# Fitting a nanobody to the strands of YqfC

A tyrosine on a β-strand of the sporulation protein YqfC, from Heliobacteriaceae, offers a binder both an aromatic ring to lean on and a backbone to pair with. Around it lie hydrophobic side chains, bordered by charged ones.

Target sequence: MAWERGKQRLQKALAGFLEMPKDVLLDYPKITMIGNVQLVLENHRGIVEYADERIRVGITGGQLEIIGEQLVLRTILPEELVVEGRIRQLNYFK

Starting nanobody: QVQLVESVGGLVQPGDSLRLSCAASGPKTKPIVTAWFRQVPGKEREFVSHILVTGDTKYADSVEGRFTISRDSAKRTVYLQMNTLAPEDTAAYYCAATLVYFGDDLGEEDYSSWGQGTLVTVSS

Modelled complex:
Amino acid sequence: MAWERGKQRLQKALAGFLEMPKDVLLDYPKITMIGNVQLVLENHRGIVEYADERIRVGITGGQLEIIGEQLVLRTILPEELVVEGRIRQLNYFK
Amino acid sequence: QVQLVESVGGLVQPGDSLRLSCAASGPKTKPIVTAWFRQVPGKEREFVSHILVTGDTKYADSVEGRFTISRDSAKRTVYLQMNTLAPEDTAAYYCAATLVYFGDDLGEEDYSSWGQGTLVTVSS
């Protein structure tokens, strides 16, 4: 009984560590979408291009390209962008 | 590659108001930040105000409360409404824009496009 309790505690601790999101460790971008009408981007590295049909944003390892129609930047914060519009495509570039 | 054209300035009296405009033209890429700078002859160019594409604004302490920056996105035009003008506001006014944005601490060197400048003279 005691050895199974200790084993379970160790397994739970390892599972918790292994479930740590990689973006915490590597500062990767985090993208959250509501359908195709809103995109929230966290951990961005600035805006590289802004047009009605295309927004390019710096991210770790390259750029994120957002393609769509009537794209607007609703929010620009140091670590968060909010894009609204009709989003059709997301591309990663180096 | 974005081209900026300022409106004609003017000669005004102390206490008057004047509105400057800065029209952007060129490719589909839009400015992320548009700003006004001014330069008195013989002095360094100084920041006046900026506006982000989101509508967020910033003002130099010397003009806050008197000047208002605004944007009409449909006309691709940024305005500077200058109220309660005084002789110390006499300067060449320049609009400037950047197509990129990496943070809030923008200096003169961060702006890639500049208008040719327009003179505002406030009589003494």

Nothing here is measured; all structures and outcomes are computed. Numbering is sequential along each chain and follows no antibody scheme.

At the start, the binder's Lys30 and Tyr101 make backbone hydrogen bonds with the target's Tyr50 and Ile47, respectively. Each round modifies the parent sequence, the best design so far, and its substitutions are kept only if it ranks better.

## Round 1

In CDR3, the binder's Val100 rests against target Val48. What comes of changing valine 100 to isoleucine?

The variant scores below the parent sequence. Ile100 only grazes target Ile47 and Val48, so despite contacts gained elsewhere, the longer branched side chain probably fits less well.

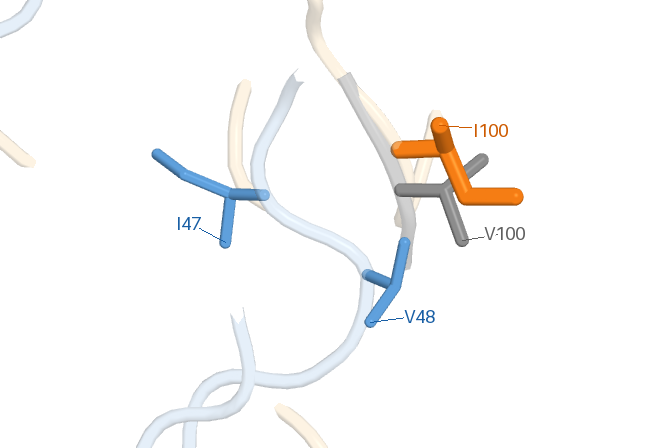
Valine 100 (gray) to isoleucine (orange), with target Ile47 and Val48 in blue. Only one of the repeated predictions is pictured each time, with dashes for its possible hydrogen bonds; the discussion ignores those that don't recur across predictions.

## Round 2

The binder's Leu99 skims target Ile47, Val48 and Glu49. How does leucine 99 to lysine fare?

It is predicted to be strongly deleterious. Lysine forms no salt bridge with Glu49, and binder Lys28 loses its bridge to target Glu53. Leucine may help shape the loop.

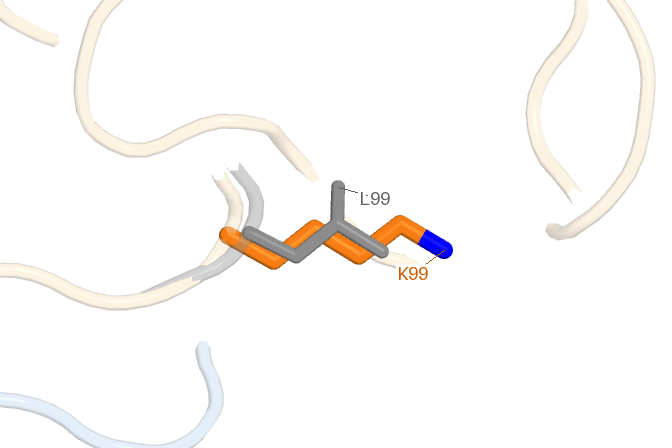
Leucine 99 to lysine, with the old binder overlaid on the new pose.

## Round 3

Besides pairing with target Ile47, the binder's Tyr101 leans on target Ile76. What if we change tyrosine 101 to histidine?

This is expected to hurt. The backbone bond survives, but the Ile76 contact goes, presumably because the smaller ring cannot reach.

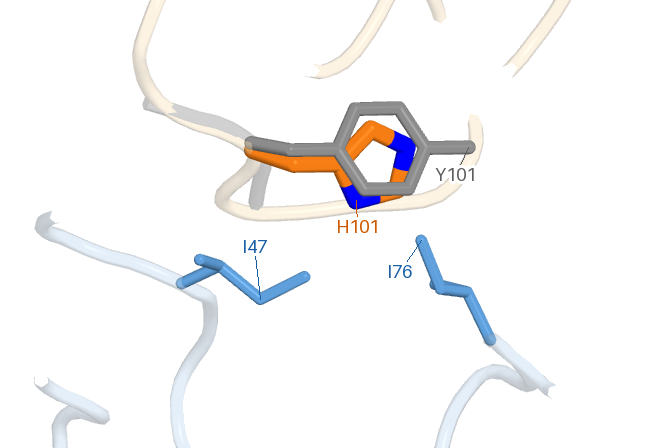
Tyrosine 101 to histidine, beside target Ile47 and Ile76.

## Round 4

In CDR1, Pro31 brushes target Tyr50. What does proline 31 to tyrosine do?

It ranks far worse. No reliable pose emerges, so contacts cannot tell us why; perhaps proline's rigidity holds its neighbors in place.

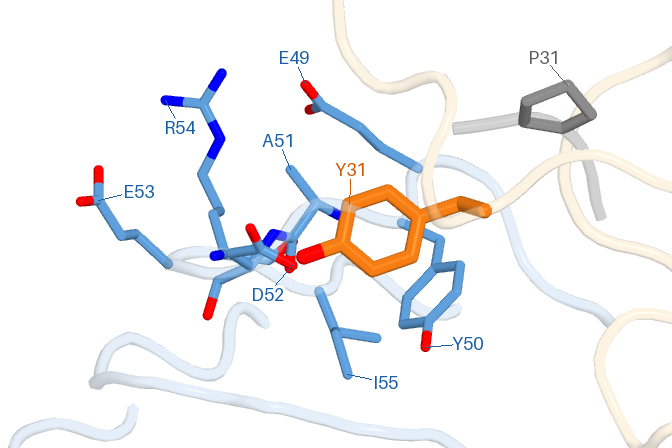
Proline 31 to tyrosine, overlaid on the earlier pose near target Glu49 through Ile55.

## Round 5

The binder's Ile32 nestles against target Ile47 and Tyr50. What would you expect from isoleucine 32 to tyrosine?

The variant is far inferior by the score, and its placement on the target is uncertain. A bulky ring may be too much for this space.

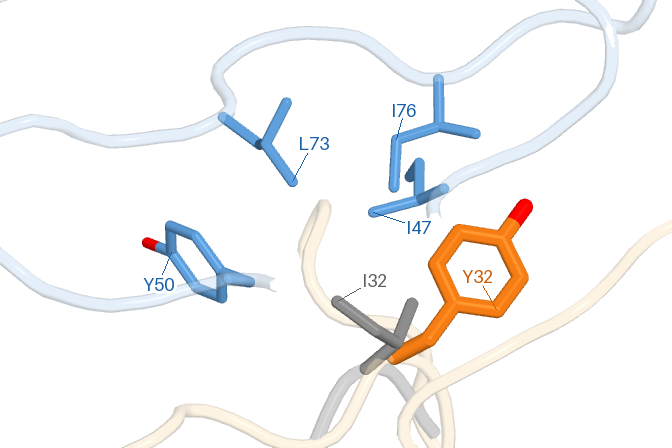
Isoleucine 32 to tyrosine, overlaid on the earlier pose with target Ile47, Tyr50, Leu73 and Ile76.

## Round 6

Return to binder Leu99, on the fringe of target Ile47, Val48 and Glu49. What about leucine 99 to tyrosine?

It ranks worse. The ring just reaches Val48, and although binder Val53 gains target Ile76, the binder's Lys28 loses its salt bridge, suggesting a shift in seating.

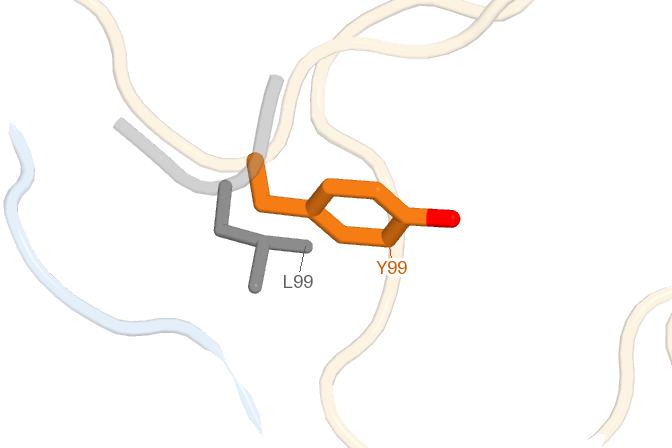
Leucine 99 to tyrosine, with no target residue close enough to draw.

## Round 7

Binder Thr29 hydrogen-bonds to target Glu49, and binder Phe102 covers target Gly46. What happens with threonine 29 to isoleucine plus phenylalanine 102 to alanine?

The pair is predicted to be neutral and is not kept. Ile29 trades the hydrogen bond for packing, Ala102 makes only glancing contacts, and binder Lys28 loses its salt bridge. Both positions may be tolerant, or the effects may cancel.

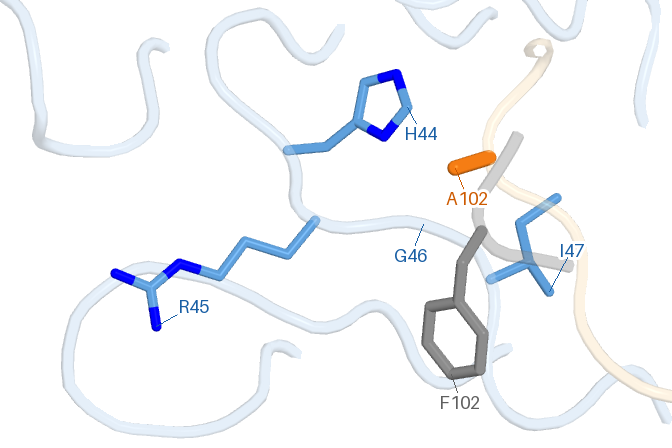
Phenylalanine 102 to alanine, beside target His44 through Ile47.

## Round 8

Consider again binder Ile32, seated on target Ile47 and Tyr50. How does isoleucine 32 to threonine compare?

It scores far below the parent sequence, with no trustworthy pose. Since a smaller polar residue suffers as tyrosine does, both size and hydrophobicity probably matter.

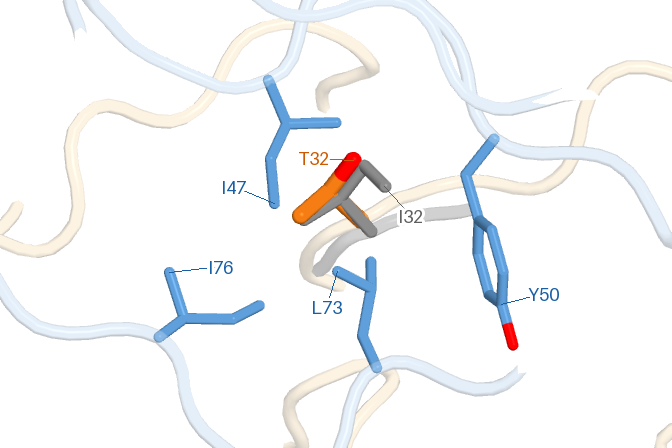
Isoleucine 32 to threonine, with target Ile47, Tyr50, Leu73 and Ile76.

## Round 9

Binder Thr29 bonds to target Glu49, while binder Tyr101 engages target Ile47 and Ile76. Where do threonine 29 to valine and tyrosine 101 to valine take us?

Together they are expected to hurt badly, and the complex cannot be modelled with confidence. Round 3 makes the lost ring a suspect, but neither substitution is isolated.

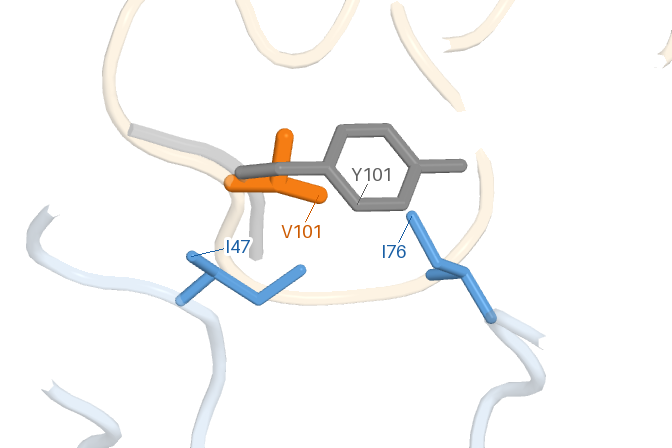
Tyrosine 101 to valine, near target Ile47 and Ile76.

## Round 10

With binder Thr29 bonded to target Glu49 and binder Val100 against target Val48, what follows from threonine 29 to serine and valine 100 to lysine?

The pair is predicted to be beneficial, and both enter the parent sequence. Serine keeps the hydrogen bond, and lysine keeps the packing. Its positive charge may suit the nearby Glu49, though no salt bridge appears and either substitution could be responsible.

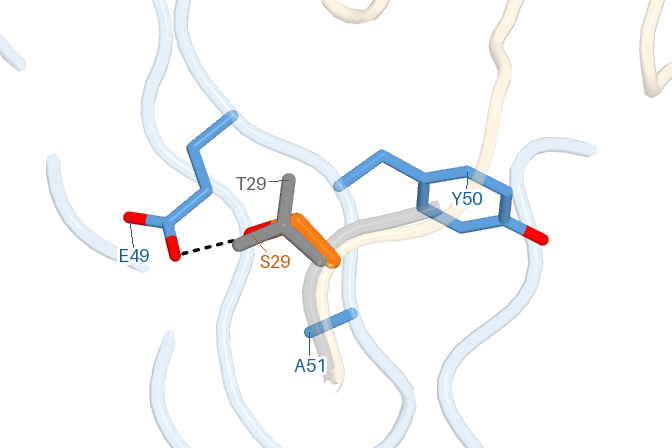
Threonine 29 to serine, beside target Glu49, Tyr50 and Ala51.

## Round 11

Binder Leu99 now skims target Val48 and Glu49, and binder Tyr101 still meets target Ile47 and Ile76. Suppose we swap them, leucine 99 to tyrosine and tyrosine 101 to leucine?

The swap ranks far worse. Tyr99 stays peripheral, Leu101 misses Ile76, and CDR1 loses contacts with target Glu49 and Ala51. A ring at 99 apparently cannot replace one at 101.

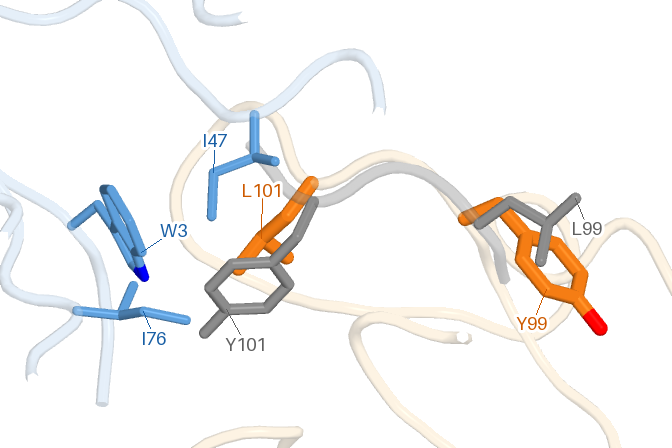
Leucine 99 to tyrosine and tyrosine 101 to leucine, overlaid in the new pose with target Trp3, Ile47 and Ile76.

## Round 12

In CDR2, Thr54 lies along target Arg74, Thr75 and Ile76. What is the effect of threonine 54 to valine?

It is superior by the score and is carried forward. Val54 keeps those contacts and adds target Leu73; binder Phe102 gains target Val48, while binder Ser29 loses its hydrogen bond. Exchanging a hydroxyl for a methyl preserves shape and likely suits this hydrophobic patch.

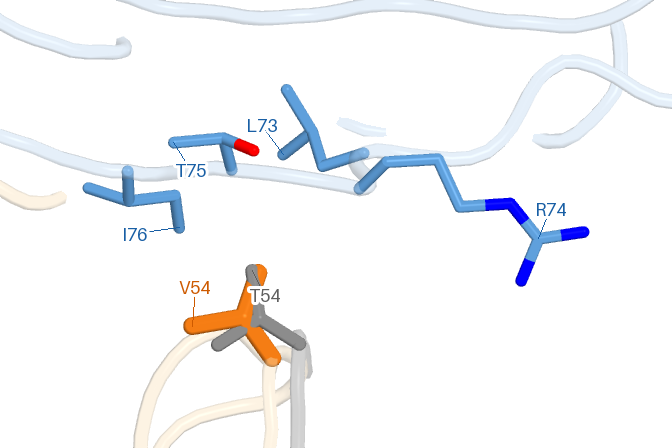
Threonine 54 to valine, along target Leu73 through Ile76.

## Round 13

Binder Tyr101 pairs with target Ile47 and touches target Ile76. What of tyrosine 101 to tryptophan?

The substitution is predicted to be highly deleterious. Both contacts persist, while binder Phe102 loses target Val48 and binder Ser29 regains its bond. That hardly explains so large a drop; the wider ring may crowd the loop.

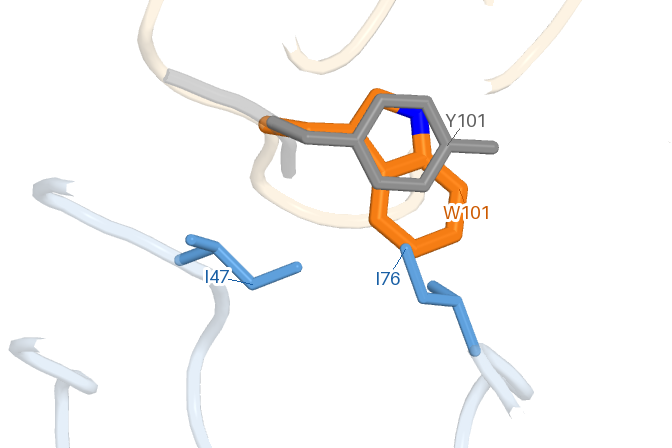
Tyrosine 101 to tryptophan, with target Ile47 and Ile76.

## Round 14

Binder Ser29 lightly contacts target Glu49, Tyr50 and Ala51, and binder Tyr101 holds target Ile47 and Ile76. How do serine 29 to proline and tyrosine 101 to glycine perform?

They score far below the parent sequence. Pro29 merely grazes Tyr50, and Gly101 keeps the backbone bond but has no side chain for Ile76. Altered flexibility in either loop could also contribute.

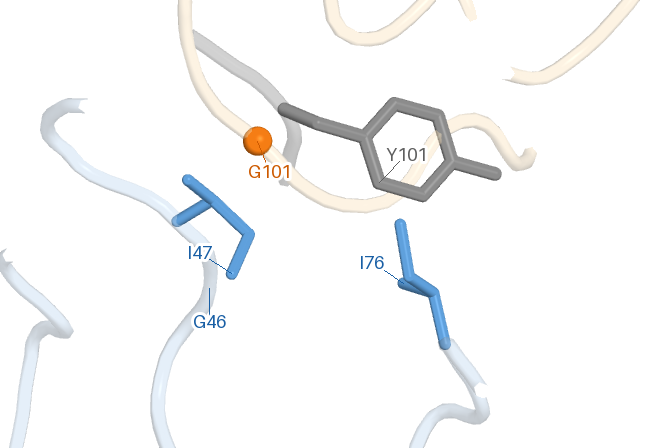
Tyrosine 101 to glycine, near target Gly46, Ile47 and Ile76.

## Round 15

Binder Ile32 sits on target Ile47 and Tyr50, and binder Phe102 on target Gly46 and Val48. What do isoleucine 32 to glutamine and phenylalanine 102 to tyrosine bring?

The result is greatly inferior by the score and lacks a dependable pose. Earlier rounds point toward position 32, although the added hydroxyl at 102 cannot be cleared.

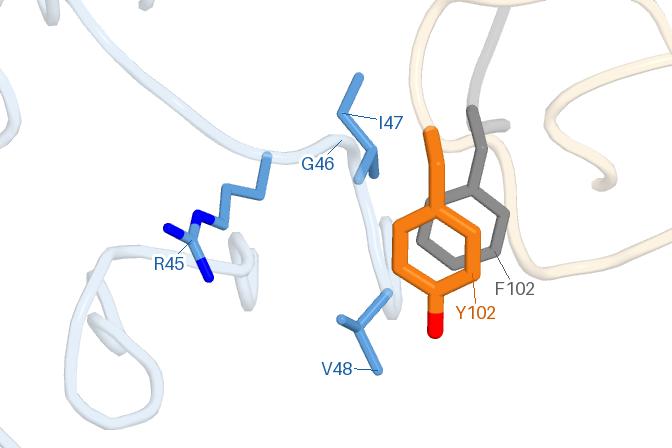
Phenylalanine 102 to tyrosine, beside target Arg45 through Val48.

## Round 16

Asp104, in CDR3, makes no lasting contact with the target. What happens on changing aspartate 104 to proline?

The variant scores above the parent sequence and replaces it. Proline has no steady target contact either, but binder Tyr101 now also packs against target Ile47. Restricting the backbone may settle the loop in a useful shape.

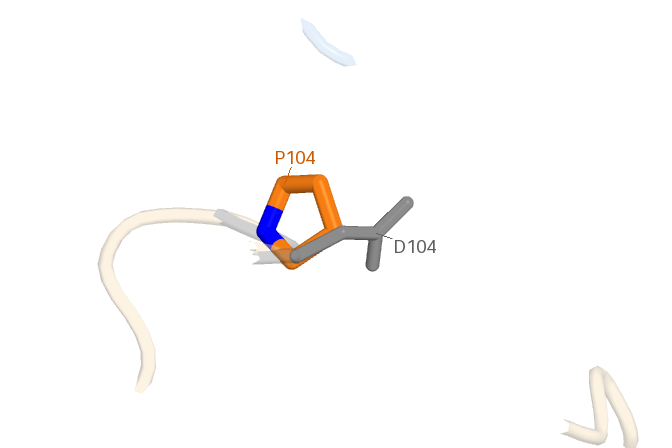
Aspartate 104 to proline, with no target residue close enough to draw.

## Round 17

Binder Leu99 brushes target Val48, Glu49 and Tyr50, while binder Lys100 lies across that valine. How do leucine 99 to valine and lysine 100 to glutamine turn out?

They are expected to hurt. Val99 stays marginal, yet Gln100 keeps the packing and adds a hydrogen bond to Val48's backbone, so the contacts leave the decline unexplained.

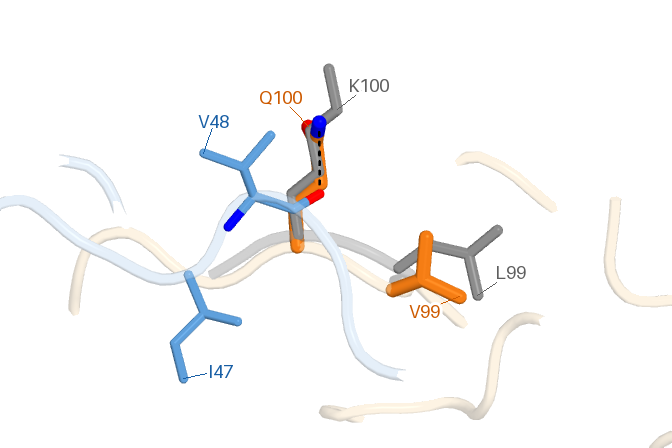
Leucine 99 to valine and lysine 100 to glutamine, with target Ile47 and Val48.

## Round 18

Binder Tyr101 now presses on both target Ile47 and Ile76. Where does tyrosine 101 to isoleucine rank?

It ranks far worse. Ile101 retains Ile47 but loses Ile76, and binder Lys30 loses its hydrogen bond to target Leu71. Hydrophobicity seems insufficient without tyrosine's shape and reach.

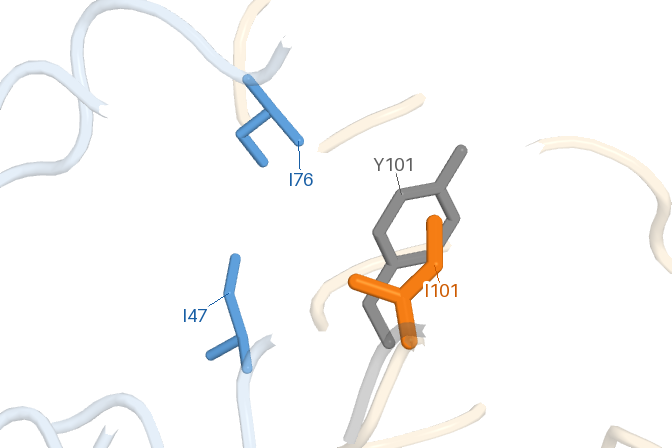
Tyrosine 101 to isoleucine, beside target Ile47 and Ile76.

## Round 19

Binder Leu99 remains at the edge of target Val48, Glu49 and Tyr50. What does moving its branch do, leucine 99 to isoleucine?

The substitution is predicted to be deleterious. Ile99 makes only faint contacts, while binder Lys30 loses its bond to target Leu71 and binder Val53 loses its packing against target Leu73. Position 99 may influence how the other loops sit.

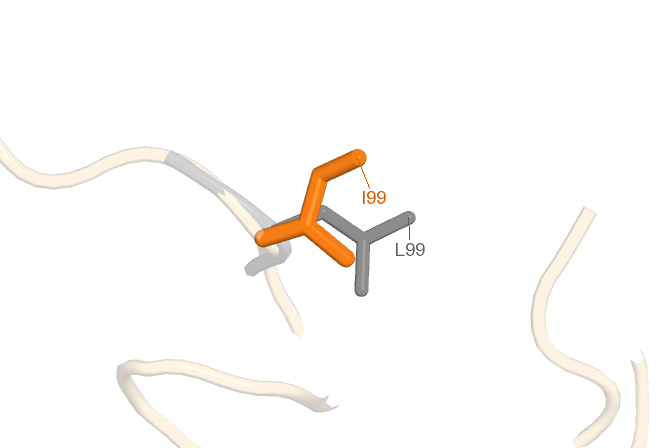
Leucine 99 to isoleucine, with no target residue close enough to draw.

## What the target asks of a binder

The best design comes from round 16 and combines threonine 29 to serine, threonine 54 to valine, valine 100 to lysine and aspartate 104 to proline. It ranks far better than the start, with a confidently predicted interface.

Final nanobody: QVQLVESVGGLVQPGDSLRLSCAASGPKSKPIVTAWFRQVPGKEREFVSHILVVGDTKYADSVEGRFTISRDSAKRTVYLQMNTLAPEDTAAYYCAATLKYFGPDLGEEDYSSWGQGTLVTVSS

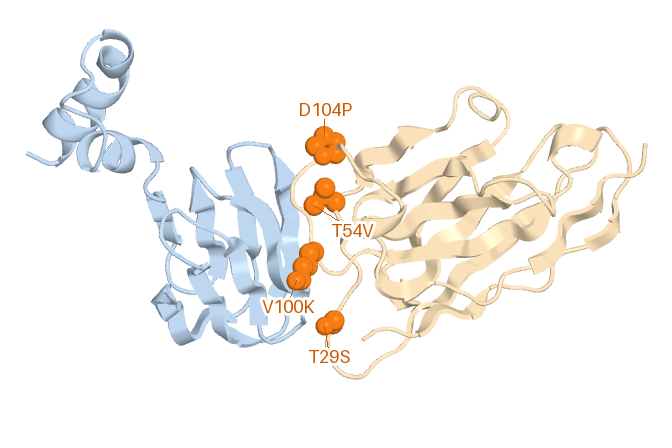
The final complex, with the target pale blue, the binder pale orange and the substituted side chains as orange spheres.

The predictions favor a binder that pairs with the target's backbone through Lys30 and Tyr101. Lys30, never varied here, also forms a salt bridge with target Asp52 and a hydrogen bond to target Leu71. Hydrophobic binder residues fill out the interface: Ile32 against target Ile47 and Tyr50, Val53 against target Tyr50 and Leu73, and Val54 along target Leu73 through Ile76.

In CDR3, they favor tyrosine at 101, reaching both target Ile47 and Ile76, with Lys100 and Phe102 covering target Val48. Leucine at 99 and proline at 104 are preferred despite little direct contact, possibly for loop shape.

They disfavor bulky or polar replacements for the binder's Ile32, tyrosine in place of its Pro31, and every alternative tried at positions 99 and 101, even close chemical relatives.